# Designing a minibinder against RadA

The target is the DNA repair protein RadA from a Rikenellaceae bacterium, possibly just one domain of it.

Target sequence: MTDPACDLAIVVAILSSNFDLSVSPSYCFAGEVGLSGEIRPVSQIERRVAEAEKLGFSTIFISKYNKPFSNGKKSKIKIIELSDIPSLVRNLFQQ

Starting binder: PNLADKYVEAAAKLIMGAGLKFKTEEDIKKFVKEVGTDEFFKKHKKPLEEAEKEIRKILKENN

Predicted structure:
Amino acid sequence: MTDPACDLAIVVAILSSNFDLSVSPSYCFAGEVGLSGEIRPVSQIERRVAEAEKLGFSTIFISKYNKPFSNGKKSKIKIIELSDIPSLVRNLFQQ
Amino acid sequence: PNLADKYVEAAAKLIMGAGLKFKTEEDIKKFVKEVGTDEFFKKHKKPLEEAEKEIRKILKENN
Repeated sequence: MTDPACDLAIVVAILSSNFDLSVSPSYCFAGEVGLSGEIRPVSQIERRVAEAEKLGFSTIFISKYNKPFSNGKKSKIKIIELSDIPSLVRNLFQQ
Repeated sequence: PNLADKYVEAAAKLIMGAGLKFKTEEDIKKFVKEVGTDEFFKKHKKPLEEAEKEIRKILKENN
């Protein structure tokens, strides 16, 4: 079973563990990580965002390059769009 | 403990909402063990090194 959308979460888990850095348990991540560190769009991004909200996450981190979609103004989940791994790191860990 | 075991629990929680095929945390843990191997680290060595540099910069700025 493979789902490249899991790349981003795996990278975050590695970084969190290796550097002993906190990541909120209410965050989730959906994105493929390219060989040069780009964060790539994934299939069915609308459904992934809806599922994250249904499960109670406060924030989902995704690629800036996903197809446009409507999240609706009633949505409670915050969406953070990222282009690359350095941007991810700054967003998560920079004060 | 090896790196794969160390982060399996954390990764499972982080991808629960993103994975359309995963129905349970146990399914996610099995998947993370399958892909969180030396091959994953080898494939993503470059972005992981870039991330490390950025983290070290942040930690230096935060002291």

All structures and binding changes here are computed predictions, not measurements.

## Helix 1, the following loop and helix 3

Does it hurt binding to give the binder valine in place of Gly17, alanine in place of Glu52 and leucine in place of Asn62? Loop residue Gly17 grazes the target around Ala52. On helix 3, Glu52 rests on the target's Phe19 and Asn62 brushes its Phe93.

Yes, predicted binding falls sharply, and no reliable pose emerges. Valine may crowd the loop, but this step cannot separate the three mutations.

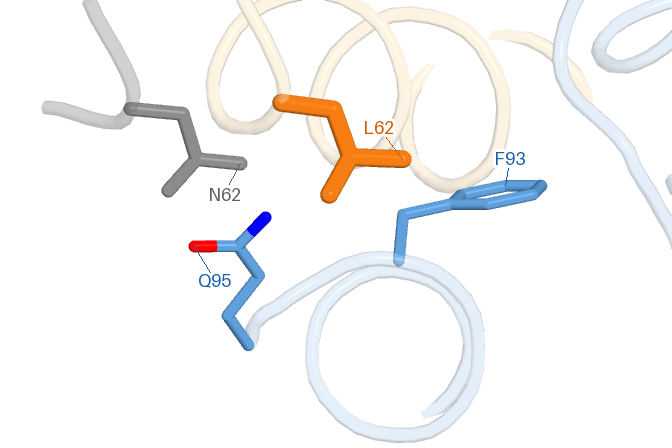
Leucine in place of Asn62, overlaid on the earlier pose near the target's Phe93 and Gln95, with the old side chain gray, the new one orange and target residues blue. In every panel, a dashed line is a polar contact in that particular model; only those that persist from model to model count as bonds in the text.

Does arginine in place of Lys13 raise, lower or preserve binding? This helix 1 lysine only skims the target's Phe57.

Predicted binding is preserved. Arginine keeps the charge and finds no lasting partner, so the starting design remains the current lead.

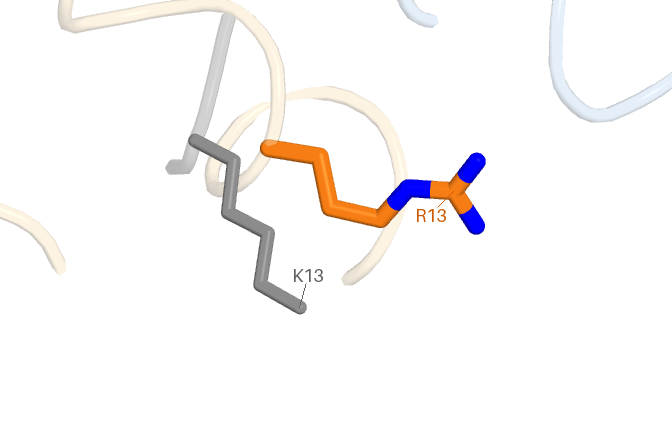
Arginine in place of Lys13, with the old binder overlaid on the new pose and no target residue near enough to draw.

What happens with leucine in place of Tyr7, asparagine in place of Ile15 and leucine in place of Ala18? The first two, on helix 1, touch the target's Ile14 and Cys6 respectively. Ala18 lies against its Ala30 and makes a backbone hydrogen bond to its Arg48.

Modelled binding is essentially unchanged, and the mutations are dropped. Leu7 meets the target's Ala13 and Asn15 its Phe57, while Leu18 sits only loosely. Small gains elsewhere along helix 1 may offset the losses.

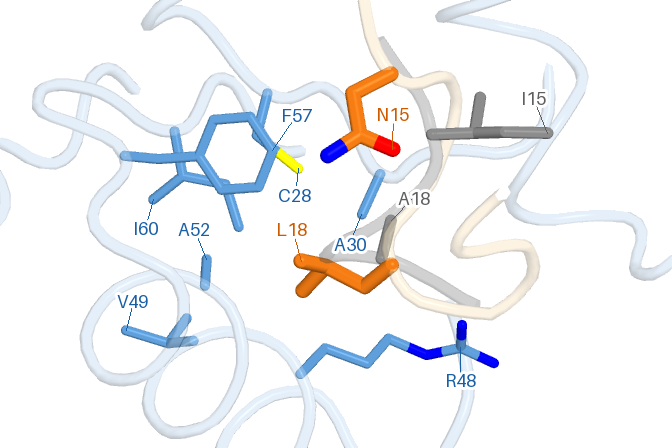
Leucine in place of Ala18 and asparagine in place of Ile15, near the target's Cys28, Ala30, Arg48 and Phe57.

## Around the target's Ile10 and Ile14

Do histidine in place of Phe40 and proline in place of Glu50 hurt or help? Both sit in the binder's helix 3. Phe40 covers the target's Asp7, Ile10, Val11 and Ile14, while Glu50 hardly reaches its Ser36 and Pro86.

They hurt predicted binding badly, leaving no dependable pose. Either could be responsible: histidine is polar for such a greasy patch, and proline tends to break helices.

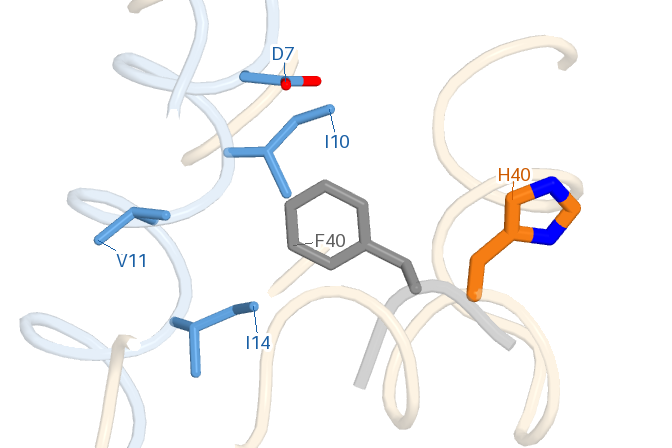
Histidine in place of Phe40, beside the target's Asp7, Ile10, Val11 and Ile14.

What comes of phenylalanine in place of Tyr7 and glutamine in place of Leu20? Tyr7 leans on the target's Ile14, and loop residue Leu20 on its Gln44 and Arg48.

There is no meaningful predicted shift, so neither is kept. Phe7 spreads over the target's Ile10, Ala13 and Ile14, and Gln20 moves to its Asp3. The tyrosine hydroxyl seems dispensable here.

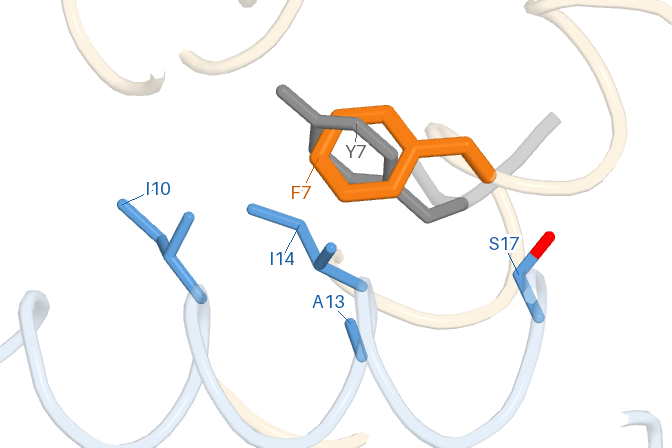
Phenylalanine in place of Tyr7, with the target's Ile10, Ala13, Ile14 and Ser17.

Does binding suffer with methionine in place of Phe40 and aspartate in place of Glu54? Phe40 covers the target's Ile10 patch, while Glu54, further along helix 3, touches its Val89 and forms a salt bridge with its Arg90.

Yes, computed binding is worse, with no trustworthy pose. Both mutations are conservative, which suggests that the flat ring, the glutamate's reach, or both matter.

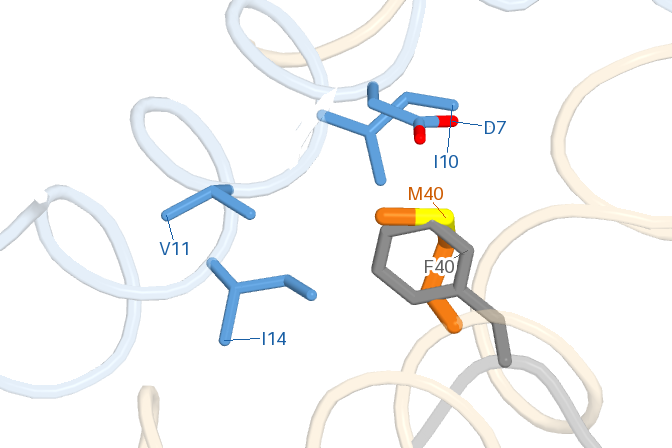
Methionine in place of Phe40, facing the target's Asp7, Ile10, Val11 and Ile14.

## Back to helix 1 and its loops

Is binding raised, lowered or preserved by glutamine in place of Leu3, tyrosine in place of Leu14 and aspartate in place of Leu20? Leu3 has no regular partner, Leu14 nestles against the target's Val12, Ala13 and Phe29, and Leu20 meets its Gln44 and Arg48.

Predicted binding holds level, and the current lead stays. Gln3 grazes the target, and Tyr14 extends to its Ala9 and Val23. Asp20 pairs with the target's Arg47 but approaches its like-charged Asp3, so gains and costs may cancel.

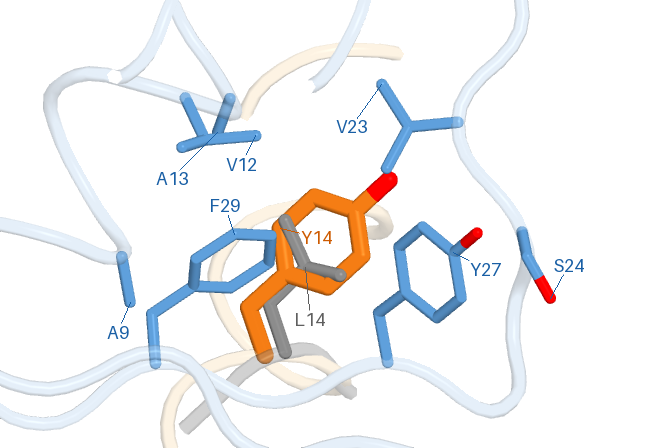
Tyrosine in place of Leu14, among the target's Ala9, Val12, Ala13, Val23 and Phe29.

What do tyrosine in place of Gly17 and aspartate in place of Gly19 do to binding? These loop glycines lightly touch the target, the first near Ala52 and the second near Asp3 and Arg48.

They severely impair predicted binding, and no convincing pose remains. Glycine permits turns that other residues resist, and both steps replacing Gly17 have fared badly, though neither changes it alone.

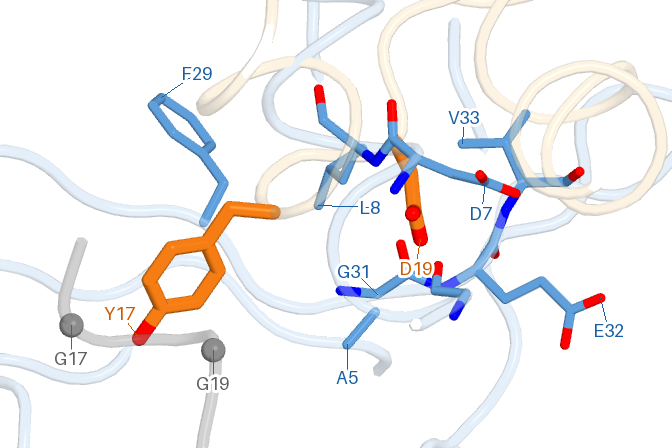
Tyrosine in place of Gly17 and aspartate in place of Gly19, overlaid on the earlier pose with the target's Asp7, Leu8, Phe29 and Glu32.

## Along helix 3

Do arginine in place of Glu54 and histidine in place of Leu59 help or hurt? Glu54 pairs with the target's Arg90, and Leu59 just reaches its Leu21.

They hurt greatly in the prediction, which settles on no clear pose. Turning a salt bridge into a meeting of positive charges is a plausible cause, although His59 may contribute.

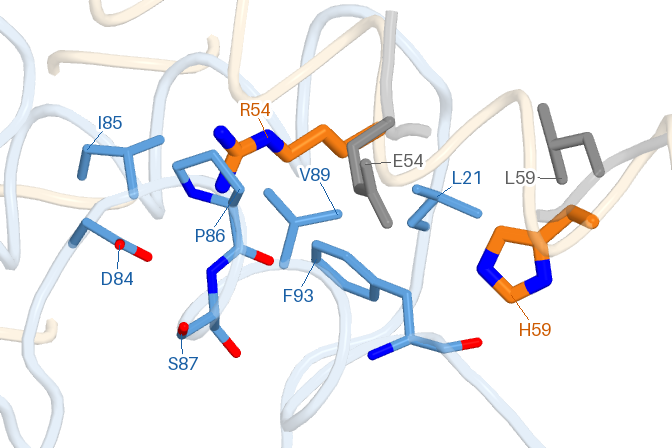
Arginine in place of Glu54 and histidine in place of Leu59, overlaid on the earlier pose near the target's Leu21, Pro86, Val89 and Phe93.

What is the outcome of lysine in place of Ala51? The alanine's methyl group sits against the target's Leu15.

Predicted binding drops steeply, without a credible pose. This mutation acts alone, and a long, charged side chain probably cannot fit where helix 3 lies so close to a hydrophobic surface.

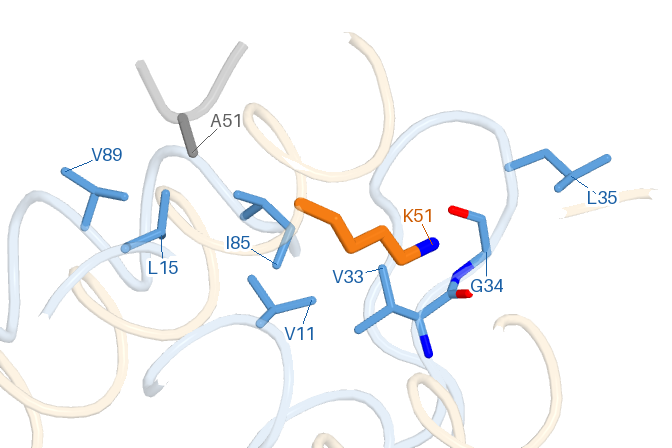
Lysine in place of Ala51, overlaid on the earlier pose among the target's Val11, Leu15, Ile85 and Val89.

Is binding harmed by phenylalanine in place of Ala18, arginine in place of Phe40 and tyrosine in place of His44? Ala18 touches the target's Ala30 and Arg48, Phe40 covers its Ile10 patch, and His44 hydrogen-bonds to its Val33 backbone.

Yes, modelled binding weakens and the pose shifts. Phe18 has no stable contact, Arg40 forms a salt bridge with the target's Asp7, and Tyr44 hydrogen-bonds to that aspartate while touching Ile10 and Val11. These new bonds apparently cannot replace the original fit.

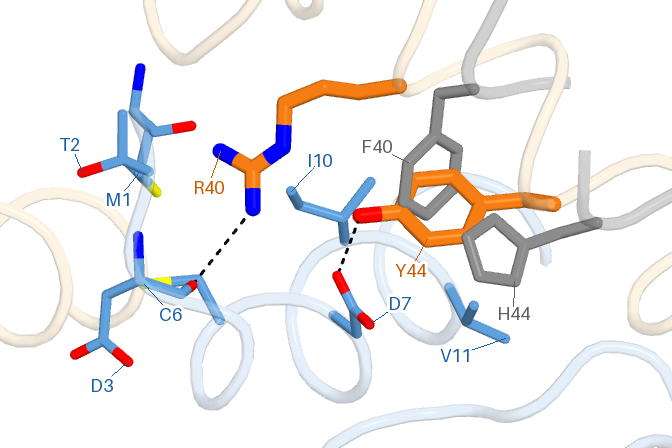
Arginine in place of Phe40 and tyrosine in place of His44, with the target's Met1, Asp7, Ile10 and Val11.

Do alanine in place of Lys6 and arginine in place of Pro47 raise, lower or preserve binding? Lys6, on helix 1, skims the target's Ser17 and Asn18. Pro47 tucks against its Val33, Leu35 and Gly37.

They lower predicted binding drastically, and no pose can be trusted. Arginine is probably too big for that snug spot, though losing Lys6 could matter too.

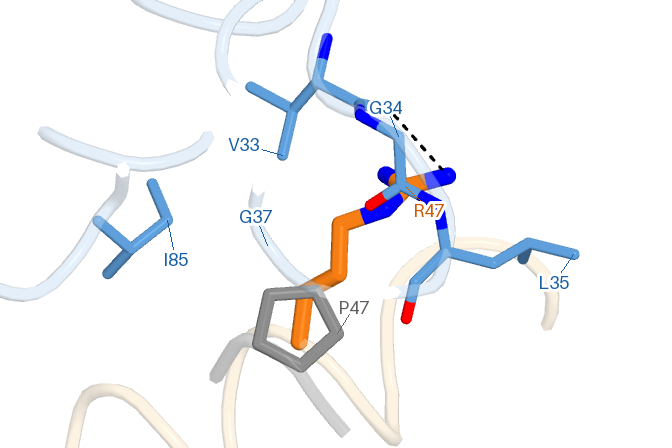
Arginine in place of Pro47, by the target's Val33, Leu35 and Gly37.

## The strand around the target's Phe29

What does phenylalanine in place of Leu14 do to binding? The leucine occupies a hydrophobic site formed by the target's Val12, Ala13 and Phe29.

It enhances predicted binding, and this variant becomes the current lead. Phe14 also reaches the target's Ala9 and Val23 and makes a backbone hydrogen bond with its Phe29, while the binder's Gly17 gains one with the target's Ala52. The ring likely fills the site better. Tyrosine reached the same residues without a gain, perhaps because of its hydroxyl or its companion mutations.

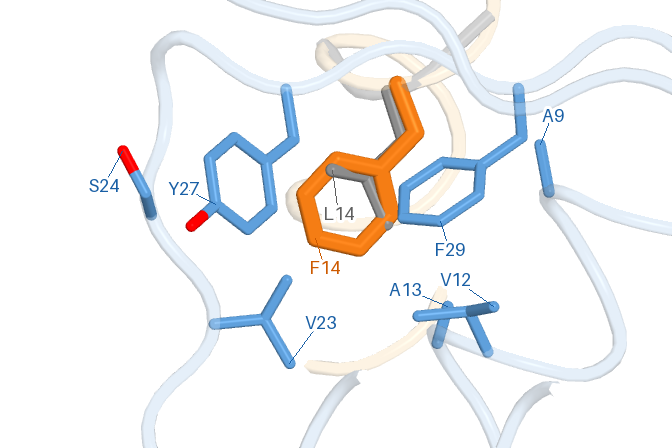
Phenylalanine in place of Leu14, among the target's Ala9, Val12, Ala13, Val23 and Phe29.

Do lysine in place of Ala10 and threonine in place of Ala18 hurt or help? Ala10, on helix 1, grazes the target's Ala13, and Ala18 still touches its Ala30 and Arg48.

They help predicted binding, and both carry forward. Lys10 lies across the target's Ala13 and hydrogen-bonds to its Ser16. Thr18 keeps the old contacts, adds the target's Cys28, Phe29 and Ile60, and hydrogen-bonds to the Phe29 backbone. A small polar residue may suit this strand better than the bulky leucine or phenylalanine did, but the credit is shared.

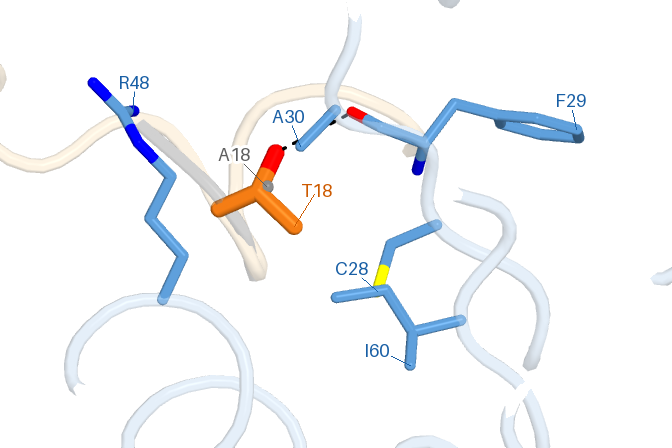
Threonine in place of Ala18, with the target's Cys28, Phe29, Ala30, Arg48 and Ile60.

## Helix 2 and the surrounding contacts

What results from tyrosine in place of Phe31 and alanine in place of Pro47? Phe31, on helix 2, rests on the target's Met1, Thr2 and Cys6, and Pro47 on its Val33 and Gly37.

Computed binding improves, and both join the current lead. Tyr31 retains the target's Thr2 and Cys6 and hydrogen-bonds to its Asp3 backbone. Ala47 touches only lightly, and the binder's His44 loses its hydrogen bond. The new hydroxyl, or a steadier helix 3 without proline, could outweigh those losses.

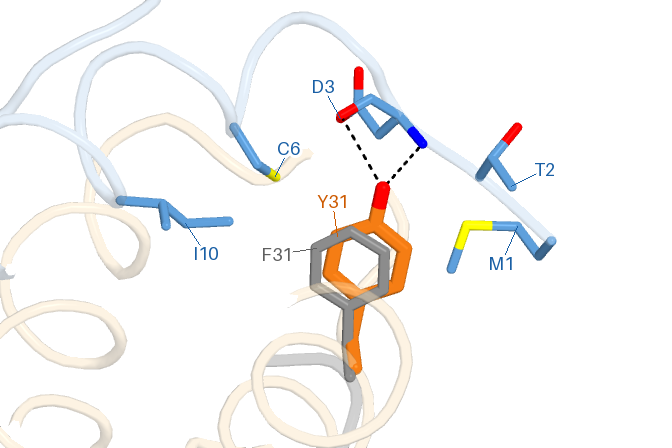
Tyrosine in place of Phe31, beside the target's Met1, Thr2, Asp3 and Cys6.

Does it hurt to have arginine in place of Lys13, valine in place of Gly36 and glycine in place of Ala51? Lys13 skims the target's Phe57, loop residue Gly36 has no steady partner, and Ala51 meets its Leu15.

No, predicted binding improves, and all three are kept. Arg13 now lies against the target's Pro25 and hydrogen-bonds to its backbone, Val36 meets its Ile10, and Gly51 makes only faint contact. Glycine may let helix 3 settle closer. Arginine alone did nothing earlier, so any benefit from it probably depends on other changes.

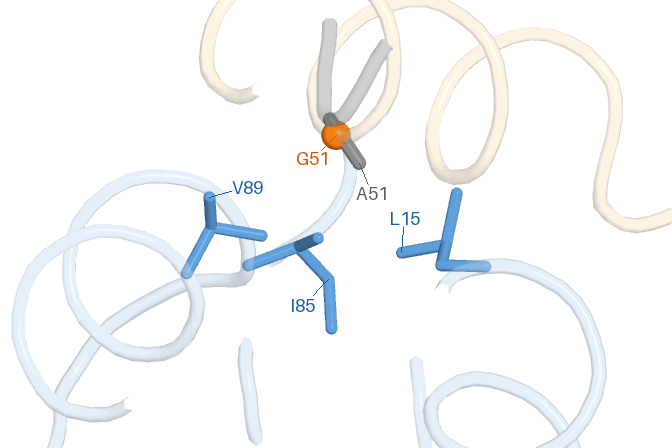
Glycine in place of Ala51, near the target's Leu15, Ile85 and Val89.

Is binding raised, lowered or preserved by leucine in place of Phe22, valine in place of Tyr31 and leucine in place of Asn62? Loop residue Phe22 covers the target's Met1 and Cys6, Tyr31 holds its Thr2, Asp3 and Cys6, and Asn62 brushes its Gln95.

Predicted binding is much lower, so the current lead stands. None of the new residues keeps a steady contact, and the binder's Thr18 loses its bond to the target's Phe29. Removing both rings from around Cys6 is the likeliest cause, although Leu62 also appeared in an earlier heavy loss.

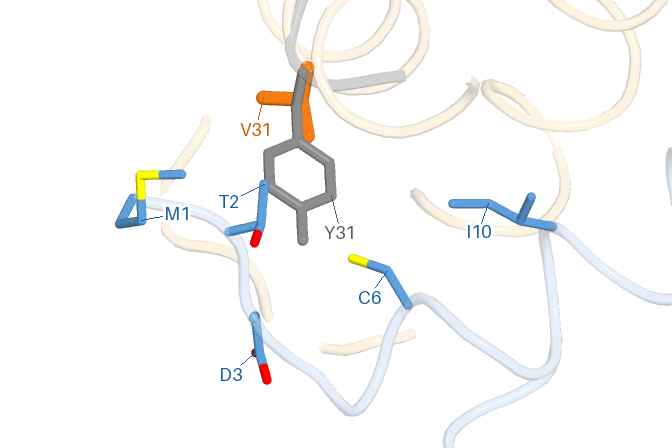
Valine in place of Tyr31, with the target's Met1, Thr2, Asp3 and Cys6.

## What RadA wants from a binder

The best design combines Lys10, Arg13, Phe14, Thr18, Tyr31, Val36, Ala47 and Gly51. Its modelled interface is confident, and its predicted binding is far better than the starting design's.

Final binder: PNLADKYVEKAARFIMGTGLKFKTEEDIKKYVKEVVTDEFFKKHKKALEEGEKEIRKILKENN

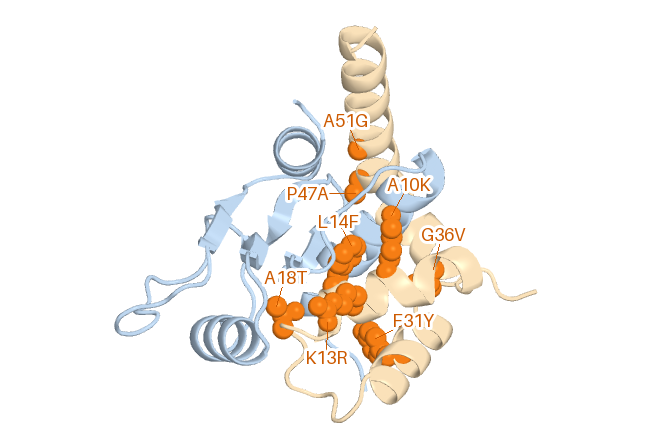
The final complex, with the target pale blue, the binder pale orange and side chains that differ from the start as orange spheres.

The predictions favor aromatic rings on the target's hydrophobic patches: the binder's Phe14 beside Val12 and Phe29, Phe40 over Ile10 and Ile14, and Phe22 and Tyr31 around Cys6. Helix 3 adds Leu48, Ile55 and Ile58 against the target's Leu15, Val89 and Phe93, though these were never varied.

They also favor well-placed polar groups. The binder's Thr18, Tyr31 and Arg13 hydrogen-bond to the target's backbone, Lys10 reaches its Ser16, and Glu54 pairs with its Arg90. Binder positions 7 and 20 appear more tolerant.

Where the chains run close, small residues are favored: glycine at binder positions 17 and 19, alanine at 47 and glycine at 51. The predictions argue against long, charged side chains at 47 and 51, bulk at 17 or 18, shortening or reversing the charge of Glu54, and giving up the interface rings. Only Phe14's benefit and Lys51's cost come from single mutations, so the rest is less certain.